# Designing a nanobody against a DUF4258 protein

Our target was a bacterial DUF4258 domain-containing protein.

Target sequence: MPTFLSYKEDKMSSFEPPYFEIVTPLGIKVRTTLSHWTKIITIKHPIMAGQENIVKQTLQFPTEIRRSKTDLDVYLYYKYQLPYFVCVVAKHLNRDGFIITAYRTNNIKRGDLIWTT

Starting nanobody, numbered sequentially along the chain: QVQLQESGGGLVQAGGSLRLSCAASGNTISGYQMGWYRQAPGKERELVASISSSGNTKYADSVKGRFTISRDNAKNTVYLQMNSLKPEDTAVYYCAAQGFYYDDDSPEPVPLKEYWGQGTQVTVSS

Backbone model:
């Protein structure tokens, strides 16, 4: 339904309670809302439907974290899940952050490596 | 719409320092990633330093340890402190503001239109 959101999700999450929140190895509390998660799994990446647990694990126990080369506040959390990676893309603010998107990939990982197990 | 005005350029001896300022008007810079770029005669414009809206920074290898980018959102201004200047730092320095759009289909932010200042000349004599 909402199709024109850019930073609107940031402001909407101020009024909507978190669907889940995870503190990442970078000490950032990354969250999403049910409305945003629903948009991800119904419109953007349907294969992620029912995959809340792996998204939480990717944020909490990533294999590596990369920083976007273009937006220095965007972080890519990768977790190896045979035969693919799960990537959770988050915008970090101060000590908080929110999920932009989540998906599966077996392609070359993007961004600059900033953290690894 | 953001208008950017650089200042603080000039002539300086090698080993010296300059501080560039970039004053913004028309809108706040608080949501923008700000950057300093430079272009020497006969060369392509290159990134010198970037600072995100939250204060994360990135530097060109050639200036690491010598230059520091900072921002003061209350004054709507971005700075570039330039120390230990070398003749190869001679260039026109430009301030730029970059916004982003977050497309749910893509892991990478989509850059919006950049806004650029007019530039300020920095000349480092040997």
């Amino acid at each position: 339904m909402p199709t024109f959101l850019s930073y609107k999700e940031d402001k909407m999450s101020s009024f909507e309670p978190p669907y889940f929140e995870i503190v990442t190895p970078l000490g950032i509390k990354v969250r999403t809302t049910l409305s945003h998660w629903t948009k991800i799994i119904t419109i953007k990446h349907p294969i992620m439907a029912g995959q809340e647990n792996i998204v939480k694990q990717t944020l909490q126990f990533p294999t590596e974290i990369r920083r976007s080369k273009t937006d220095l506040d965007v972080y890519l959390y990768y977790k190896y899940q045979l035969p693919y990676f799960v990537c959770v893309v988050a915008k970090h603010l101060n000590r908080d952050g929110f999920i932009i998107t989540a998906y599966r990939t077996n392609n070359i990982k993007r961004g600059d490596l900033i953290w690894t197990t | 719409q953001v208008q950017l005005q650089e200042s603080g350029g000039g002539l300086v001896q090698a080993g010296g320092s300059l501080r560039l300022s970039c004053a913004a008007s028309g809108n706040t810079i608080s949501g923008y990633q700000m950057g300093w770029y430079r272009q020497a005669p006969g060369k392509e414009r290159e990134l010198v330093a970037s600072i995100s809206s939250s204060g994360n920074t990135k530097y060109a290898d050639s200036v690491k340890g010598r230059f520091t980018i900072s921002r003061d959102n209350a004054k709507n201004t971005v700075y570039l402190q330039m120390n230990s200047l070398k003749p190869e730092d001679t260039a026109v320095y430009y301030c730029a503001a970059q916004g982003f759009y977050y497309d749910d289909d893509s892991p990478e932010p989509v850059p919006l239109k950049e806004y650029w200042g007019q530039g300020t000349q920095v000349t480092v004599s040997s």

Every structure and outcome here was predicted by computer, not measured at the bench.

## 1. S54H/K58Y/P107G

With S54H/K58Y/P107G applied, predicted binding went up sharply, and this variant became the incumbent, our best so far. In CDR2, His54 kept serine's hydrogen bonds to target Asp73 and added packing against Asp73 and Leu93, while Tyr58, like lysine, rested on target Leu72. In CDR3, Gly107 gave up packing on target Tyr103, but its neighbours Asp105 and Ser106 gained backbone hydrogen bonds to target His45 and Arg110. Glycine may have let the loop settle, though we cannot credit any single mutation.

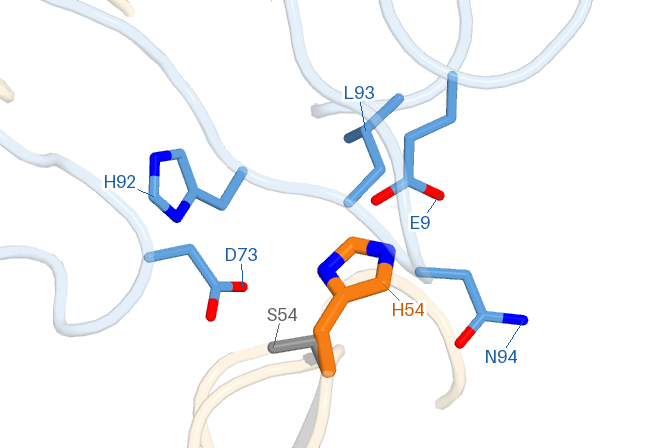
S54H near target Asp73 and Leu93, with the old side chain gray, the new one orange and target residues blue. Dashes in these pictures mark polar contacts in a single prediction; the text goes by what most predictions agree on, which may be fewer bonds.

## 2. S53A/Y101F/Y102F/S106V

Carrying S53A/Y101F/Y102F/S106V, the binder was predicted to bind worse than the incumbent, and its pose shifted. Each mutation removed a hydroxyl. Ala53 lost the hydrogen bond to target Asp73, and Phe102 lost those to target Asp71 and Lys91, despite retaining hydrophobic packing. Val106 let go of target Arg110, while position 101 contributed little either way.

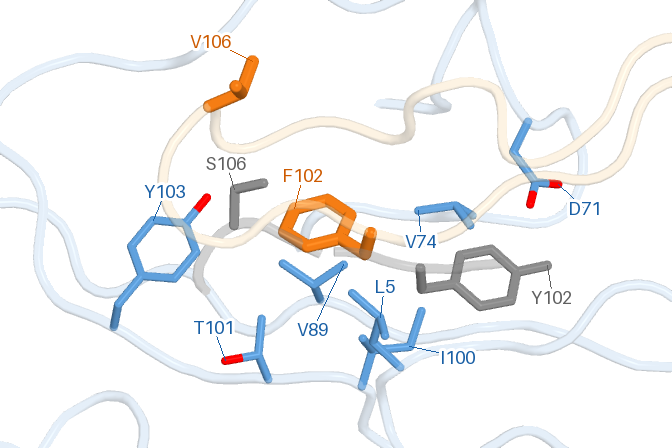
Y102F and S106V with target Asp71, Val74, Ile100 and Tyr103.

## 3. S106I

The consequence of S106I for predicted complex formation was a large loss. Ser106 had bonded to target Arg110 through its backbone, which isoleucine could in principle also do. No reliable pose emerged, so contacts cannot explain this result.

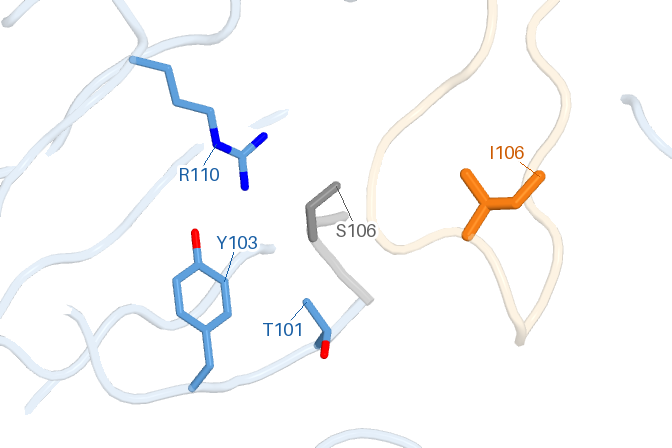
S106I laid onto the earlier design's pose, with target Tyr103 and Arg110.

## 4. F100R/D105S/E108S/P109N

What F100R/D105S/E108S/P109N did to predicted binding was reduce it greatly, leaving the pose uncertain. In the incumbent, Phe100 and Pro109 lay against target Thr70 and Asp71, Asp105 bonded to target His45, and Glu108 formed a salt bridge with target Arg110. Two packing rings and two negative charges disappeared together.

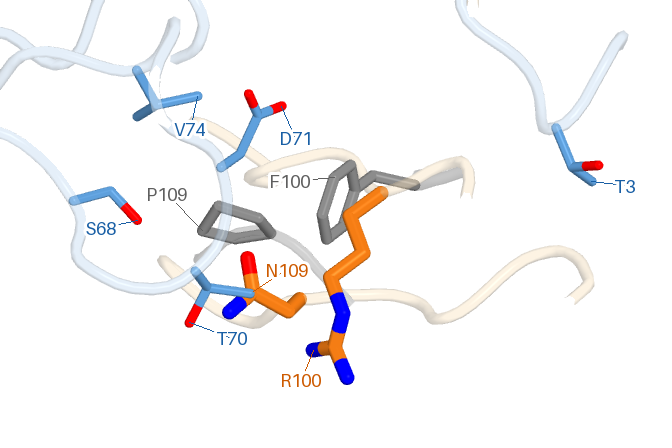
F100R and P109N laid onto the earlier design's pose, with target Thr70, Asp71 and Val74.

## 5. Q33N/F100L/Y101W/L112I

Q33N/F100L/Y101W/L112I made predicted binding much weaker, with no dependable pose. Gln33 in CDR1 had reached the backbone of target Thr70 and Leu72, and the shorter asparagine might not. Leu100 also lacked phenylalanine's flat face, whereas positions 101 and 112 had little contact to lose.

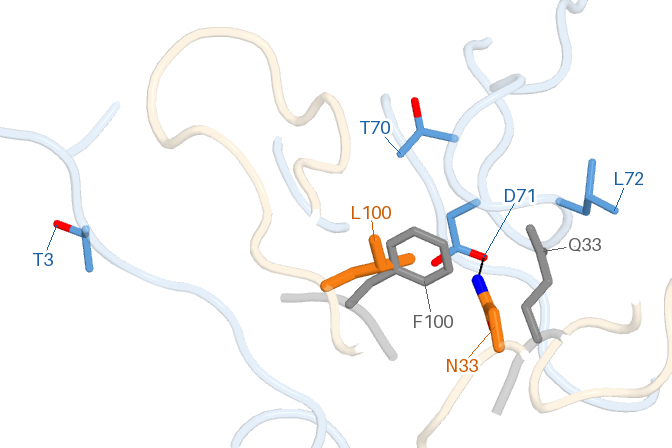
F100L and Q33N with target Thr70, Asp71 and Leu72.

## 6. P109I

When we applied P109I, predicted binding fell steeply. Proline had nestled against target Thr70, Asp71 and Val74, but isoleucine only grazed the latter two. The pose moved, and binder Ser106 lost its bond to target Arg110. Being hydrophobic was apparently not enough here.

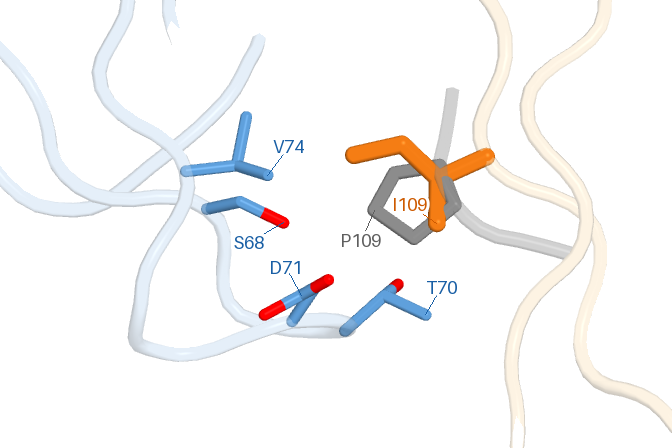
P109I with target Thr70, Asp71 and Val74.

## 7. P109N

With P109N, the binder was expected to bind far worse than the incumbent, and could not be placed reliably. A polar replacement had now fared poorly too, suggesting that proline's compact, backbone-restraining ring shaped CDR3 against the target.

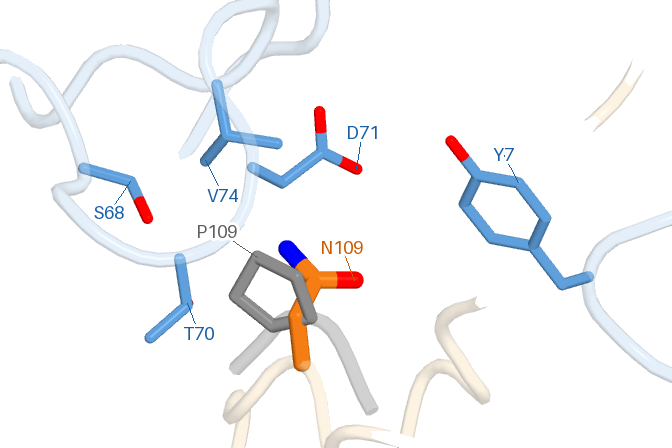
P109N with target Ser68, Thr70, Asp71 and Val74.

## 8. Y58L/F100H/Y102Q

For Y58L/F100H/Y102Q, the computed consequence was a large loss, without a credible pose. Three packing aromatics changed at once. Tyr102 had combined hydrogen bonds to target Asp71 and Lys91 with packing on target Val74 and Ile100, a double role glutamine would probably struggle to fill.

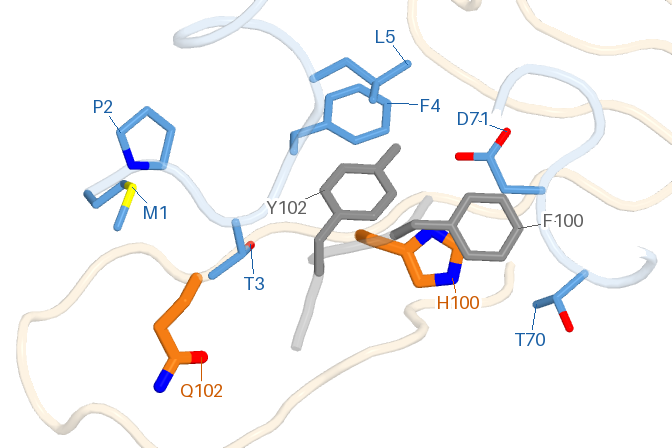
Y102Q and F100H laid onto the earlier design's pose, with target Phe4, Thr70 and Asp71.

## 9. S53N/F100H/S106T/P109I

The effect of S53N/F100H/S106T/P109I was to cut predicted binding severely, and the pose was unresolved. The replaced residues had touched target Asp73, Thr70, Asp71, Val74 and Arg110. Since P109I alone had been very costly, we learned little about the other three mutations.

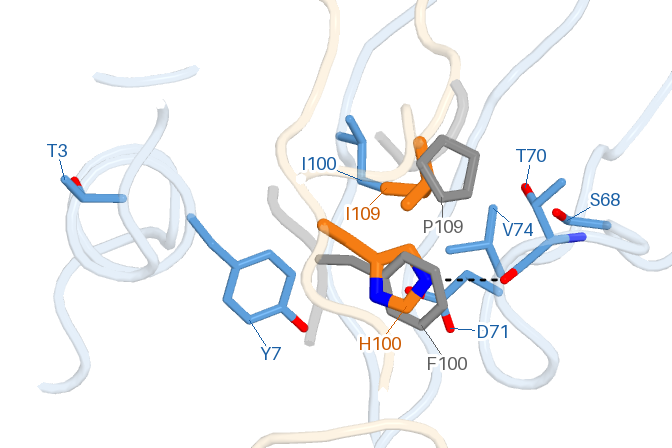
F100H and P109I with target Thr70, Asp71 and Val74.

## 10. S106F

S106F made predicted binding weaker. Phe106 preserved the backbone bond to target Arg110 and even added packing on target Tyr103. These contacts do not explain the decline, so notice that an extra contact need not make a better design.

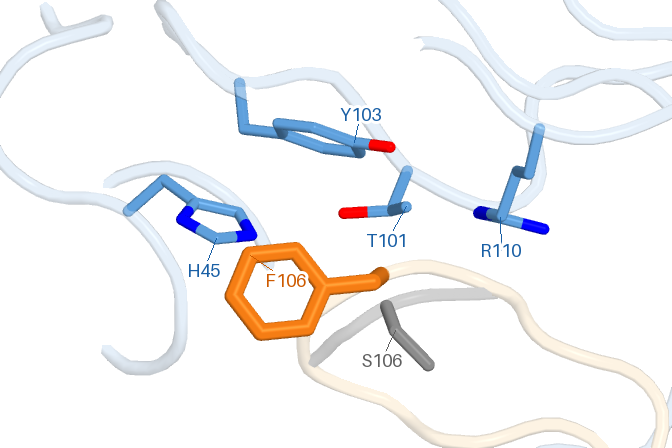
S106F with target Tyr103 and Arg110.

## 11. G99L/Y102D/G107Q/P109S

With G99L/Y102D/G107Q/P109S in place, modelled binding dropped heavily, and no trustworthy pose remained. Both glycines, which had made little contact, gained side chains, and Pro109's ring was gone. Asp102 may also have brought negative charge close to target Asp71, formerly tyrosine's hydrogen-bond partner.

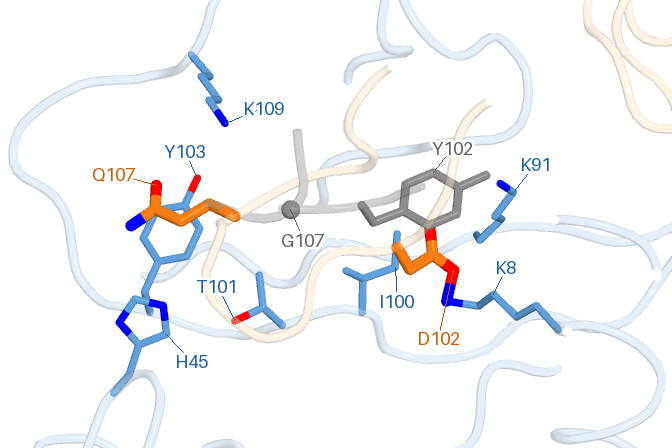
Y102D and G107Q with target Lys91, Ile100 and Tyr103.

## 12. G99R

Carrying G99R, the binder was predicted to bind better, and became the incumbent. Glycine had made no lasting contact, whereas arginine's long side chain packed against and hydrogen-bonded to target Tyr7. That reach plausibly outweighed some loosening in CDR2, where Ser53 and the His54 backbone lost bonds to target Asp73.

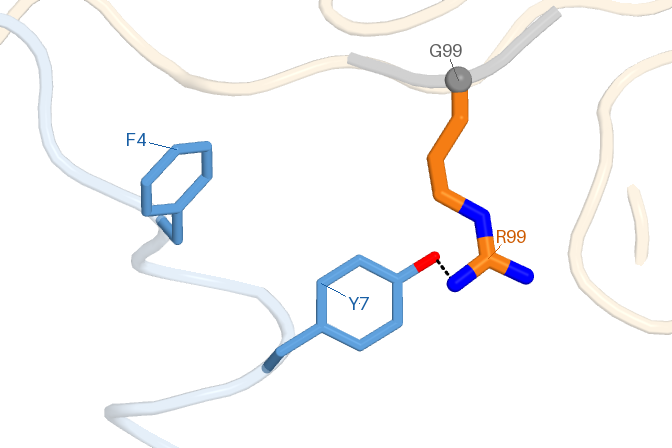
G99R with target Phe4 and Tyr7.

## 13. H54N/F100S/Y102S/D104L

The predicted consequence of H54N/F100S/Y102S/D104L was a large loss. Ser100 scarcely reached target Thr70 and Asp71, and Ser102 kept only packing on target Ile100. Asn54 held target Asp73 but left Leu93 and Asn94. Leu104 traded a salt bridge with target Lys44 for packing and backbone bonds, which apparently could not offset the combined losses.

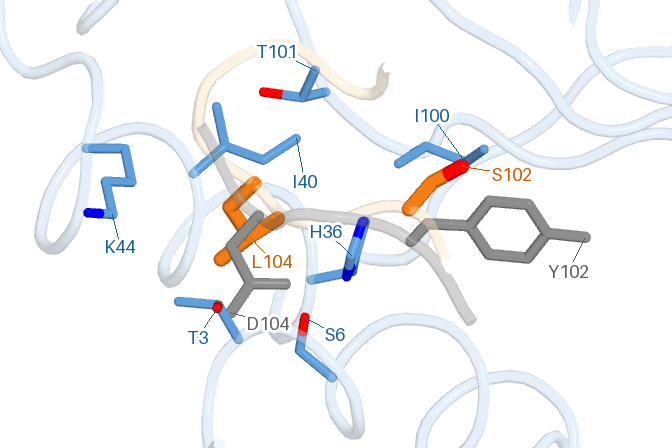
D104L and Y102S with target Thr3, Lys44 and Ile100.

## 14. H54S/S106I/P111V/L112E

What H54S/S106I/P111V/L112E did to predicted binding was improve it, giving us a new incumbent. Restoring Ser54 sacrificed histidine's packing, but its backbone and Ser53 regained bonds to target Asp73. Ile106 packed on target Tyr103 and Arg110 while keeping the backbone bond. Val111 made no steady contact, and Glu112 loosened the packing on target Phe4.

Remember that S106I alone had been very damaging in an earlier background. Its effect seemed to depend on context, and no single mutation can claim this gain.

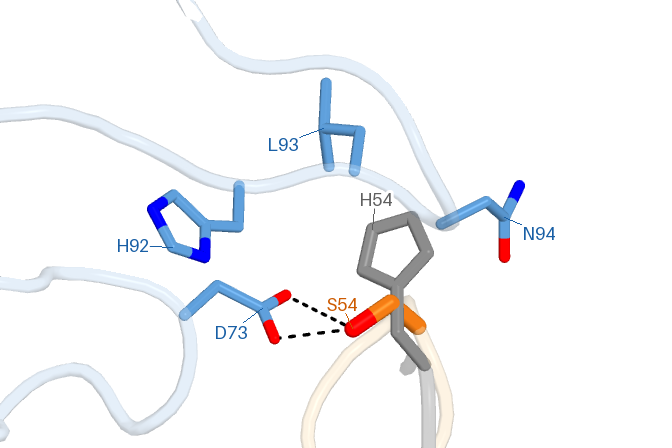
H54S with target Asp73, Leu93 and Asn94.

## 15. F100G/Y101E/Y102R

F100G/Y101E/Y102R made predicted binding far weaker, leaving no convincing pose. It stripped three consecutive rings from CDR3, including Tyr101, which by now packed on target Phe4. Arg102 might also have been repelled by target Lys91.

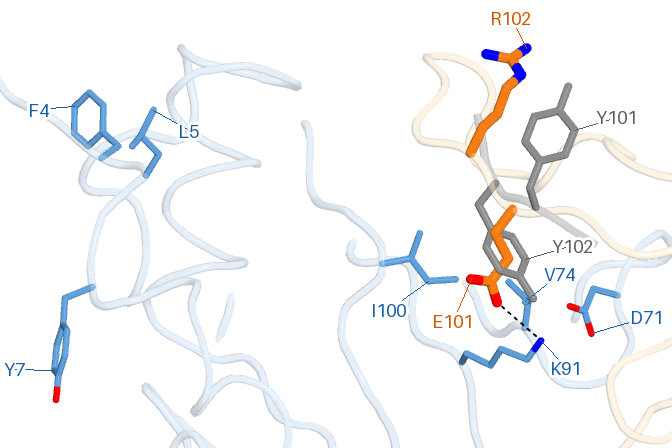
Y102R and Y101E with target Phe4, Asp71 and Lys91.

## 16. Y102F/D104L/I106V

Once Y102F/D104L/I106V was applied, predicted binding went down markedly. Phe102 packed more widely but lacked the hydroxyl for target Asp71 and Lys91. Leu104 exchanged a hydrogen bond to target Thr3 for packing, and the shorter Val106 lost target Tyr103 and Arg110. Binder Asp105 also released target His45.

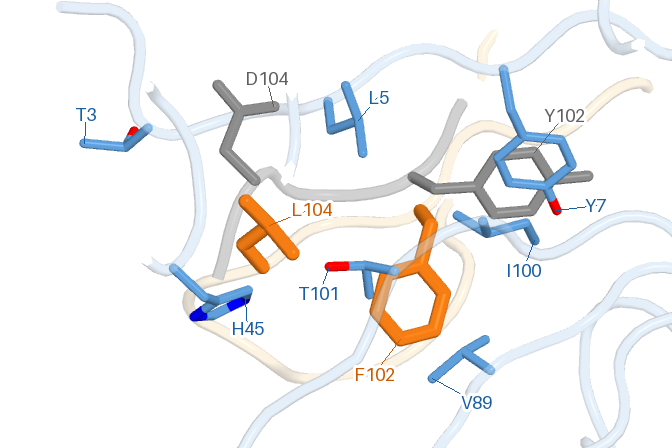
Y102F and D104L with target Thr3, Val89 and Ile100.

## 17. I106P

With I106P, the binder was expected to bind much worse than the incumbent. Proline, which has no backbone NH, lost the bond to target Arg110 and bonded to target Tyr103 instead. Binder Glu108's salt bridge with Arg110 and Asp105's bond to target His45 vanished too, suggesting a rearranged loop.

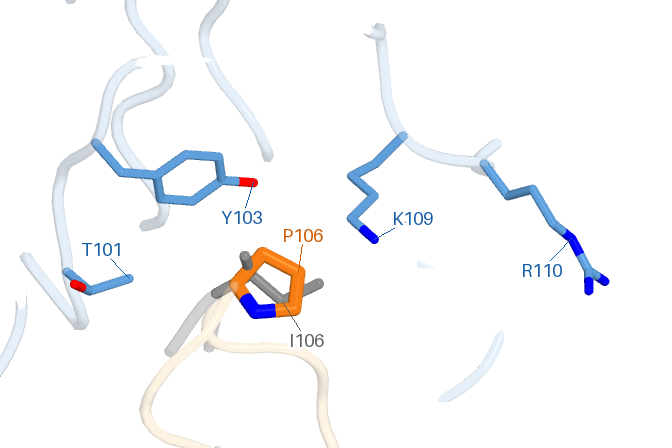
I106P with target Tyr103, Lys109 and Arg110.

## 18. S54D/Y102F/D104P/G107T

For S54D/Y102F/D104P/G107T, the computed consequence was a large loss. Asp54 put like charge beside target Asp73, Phe102 again forfeited tyrosine's hydrogen bonds, and Pro104 lost the bond to target Thr3. Thr107 gained contacts with target Tyr103 and Arg110, but binder Ile106 stopped packing on both.

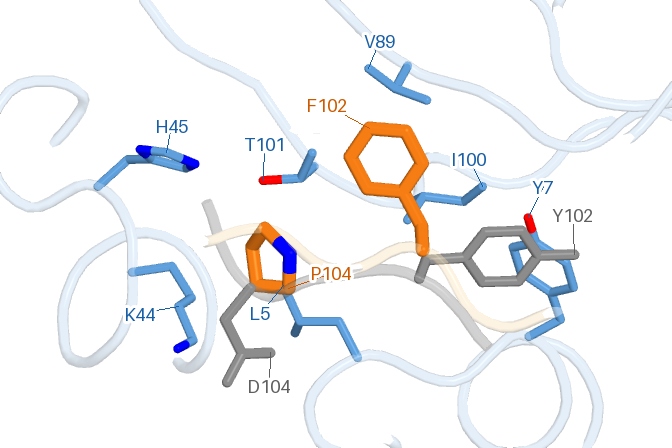
Y102F and D104P with target Lys44, Val89 and Ile100.

## What the predictions favor

The best design was variant 14: QVQLQESGGGLVQAGGSLRLSCAASGNTISGYQMGWYRQAPGKERELVASISSSGNTYYADSVKGRFTISRDNAKNTVYLQMNSLKPEDTAVYYCAAQRFYYDDDIGEPVVEKEYWGQGTQVTVSS

It carried K58Y/G99R/S106I/P107G/P111V/L112E, had a confidently modelled interface, and was predicted to bind far better than the starting nanobody.

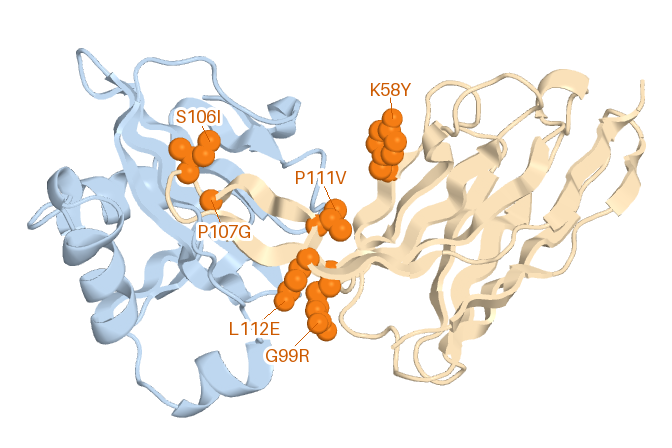
The final complex, with the target pale blue, the binder pale orange and side chains that differ from the start as orange spheres.

The predictions favored a polar grip on the target's Thr70–Asp73 loop. Binder Gln33 bonded to its backbone, Ser52, Ser53, Ser54 and Asn56 surrounded Asp73 with neutral hydrogen bonds, and Tyr58 covered Leu72.

In CDR3, they favored rings: Phe100 against target Thr70 and Asp71, Tyr102 with its hydroxyl for target Asp71 and Lys91, and, on the clearest evidence, Pro109. Further along, binder Asp104 and Asp105 bonded to target Thr3 and His45, while Ile106's backbone and Glu108's negative charge held target Arg110, with flexible Gly107 between them. Arg99 helped when introduced, although its contact with target Tyr7 was not a steady part of the final interface.

The predictions argued against replacing binder Pro109 or putting proline or phenylalanine at 106. Less directly, since these mutations came in groups, they argued against changing Phe100, removing Tyr102's hydroxyl, or placing negative charge beside target Asp73.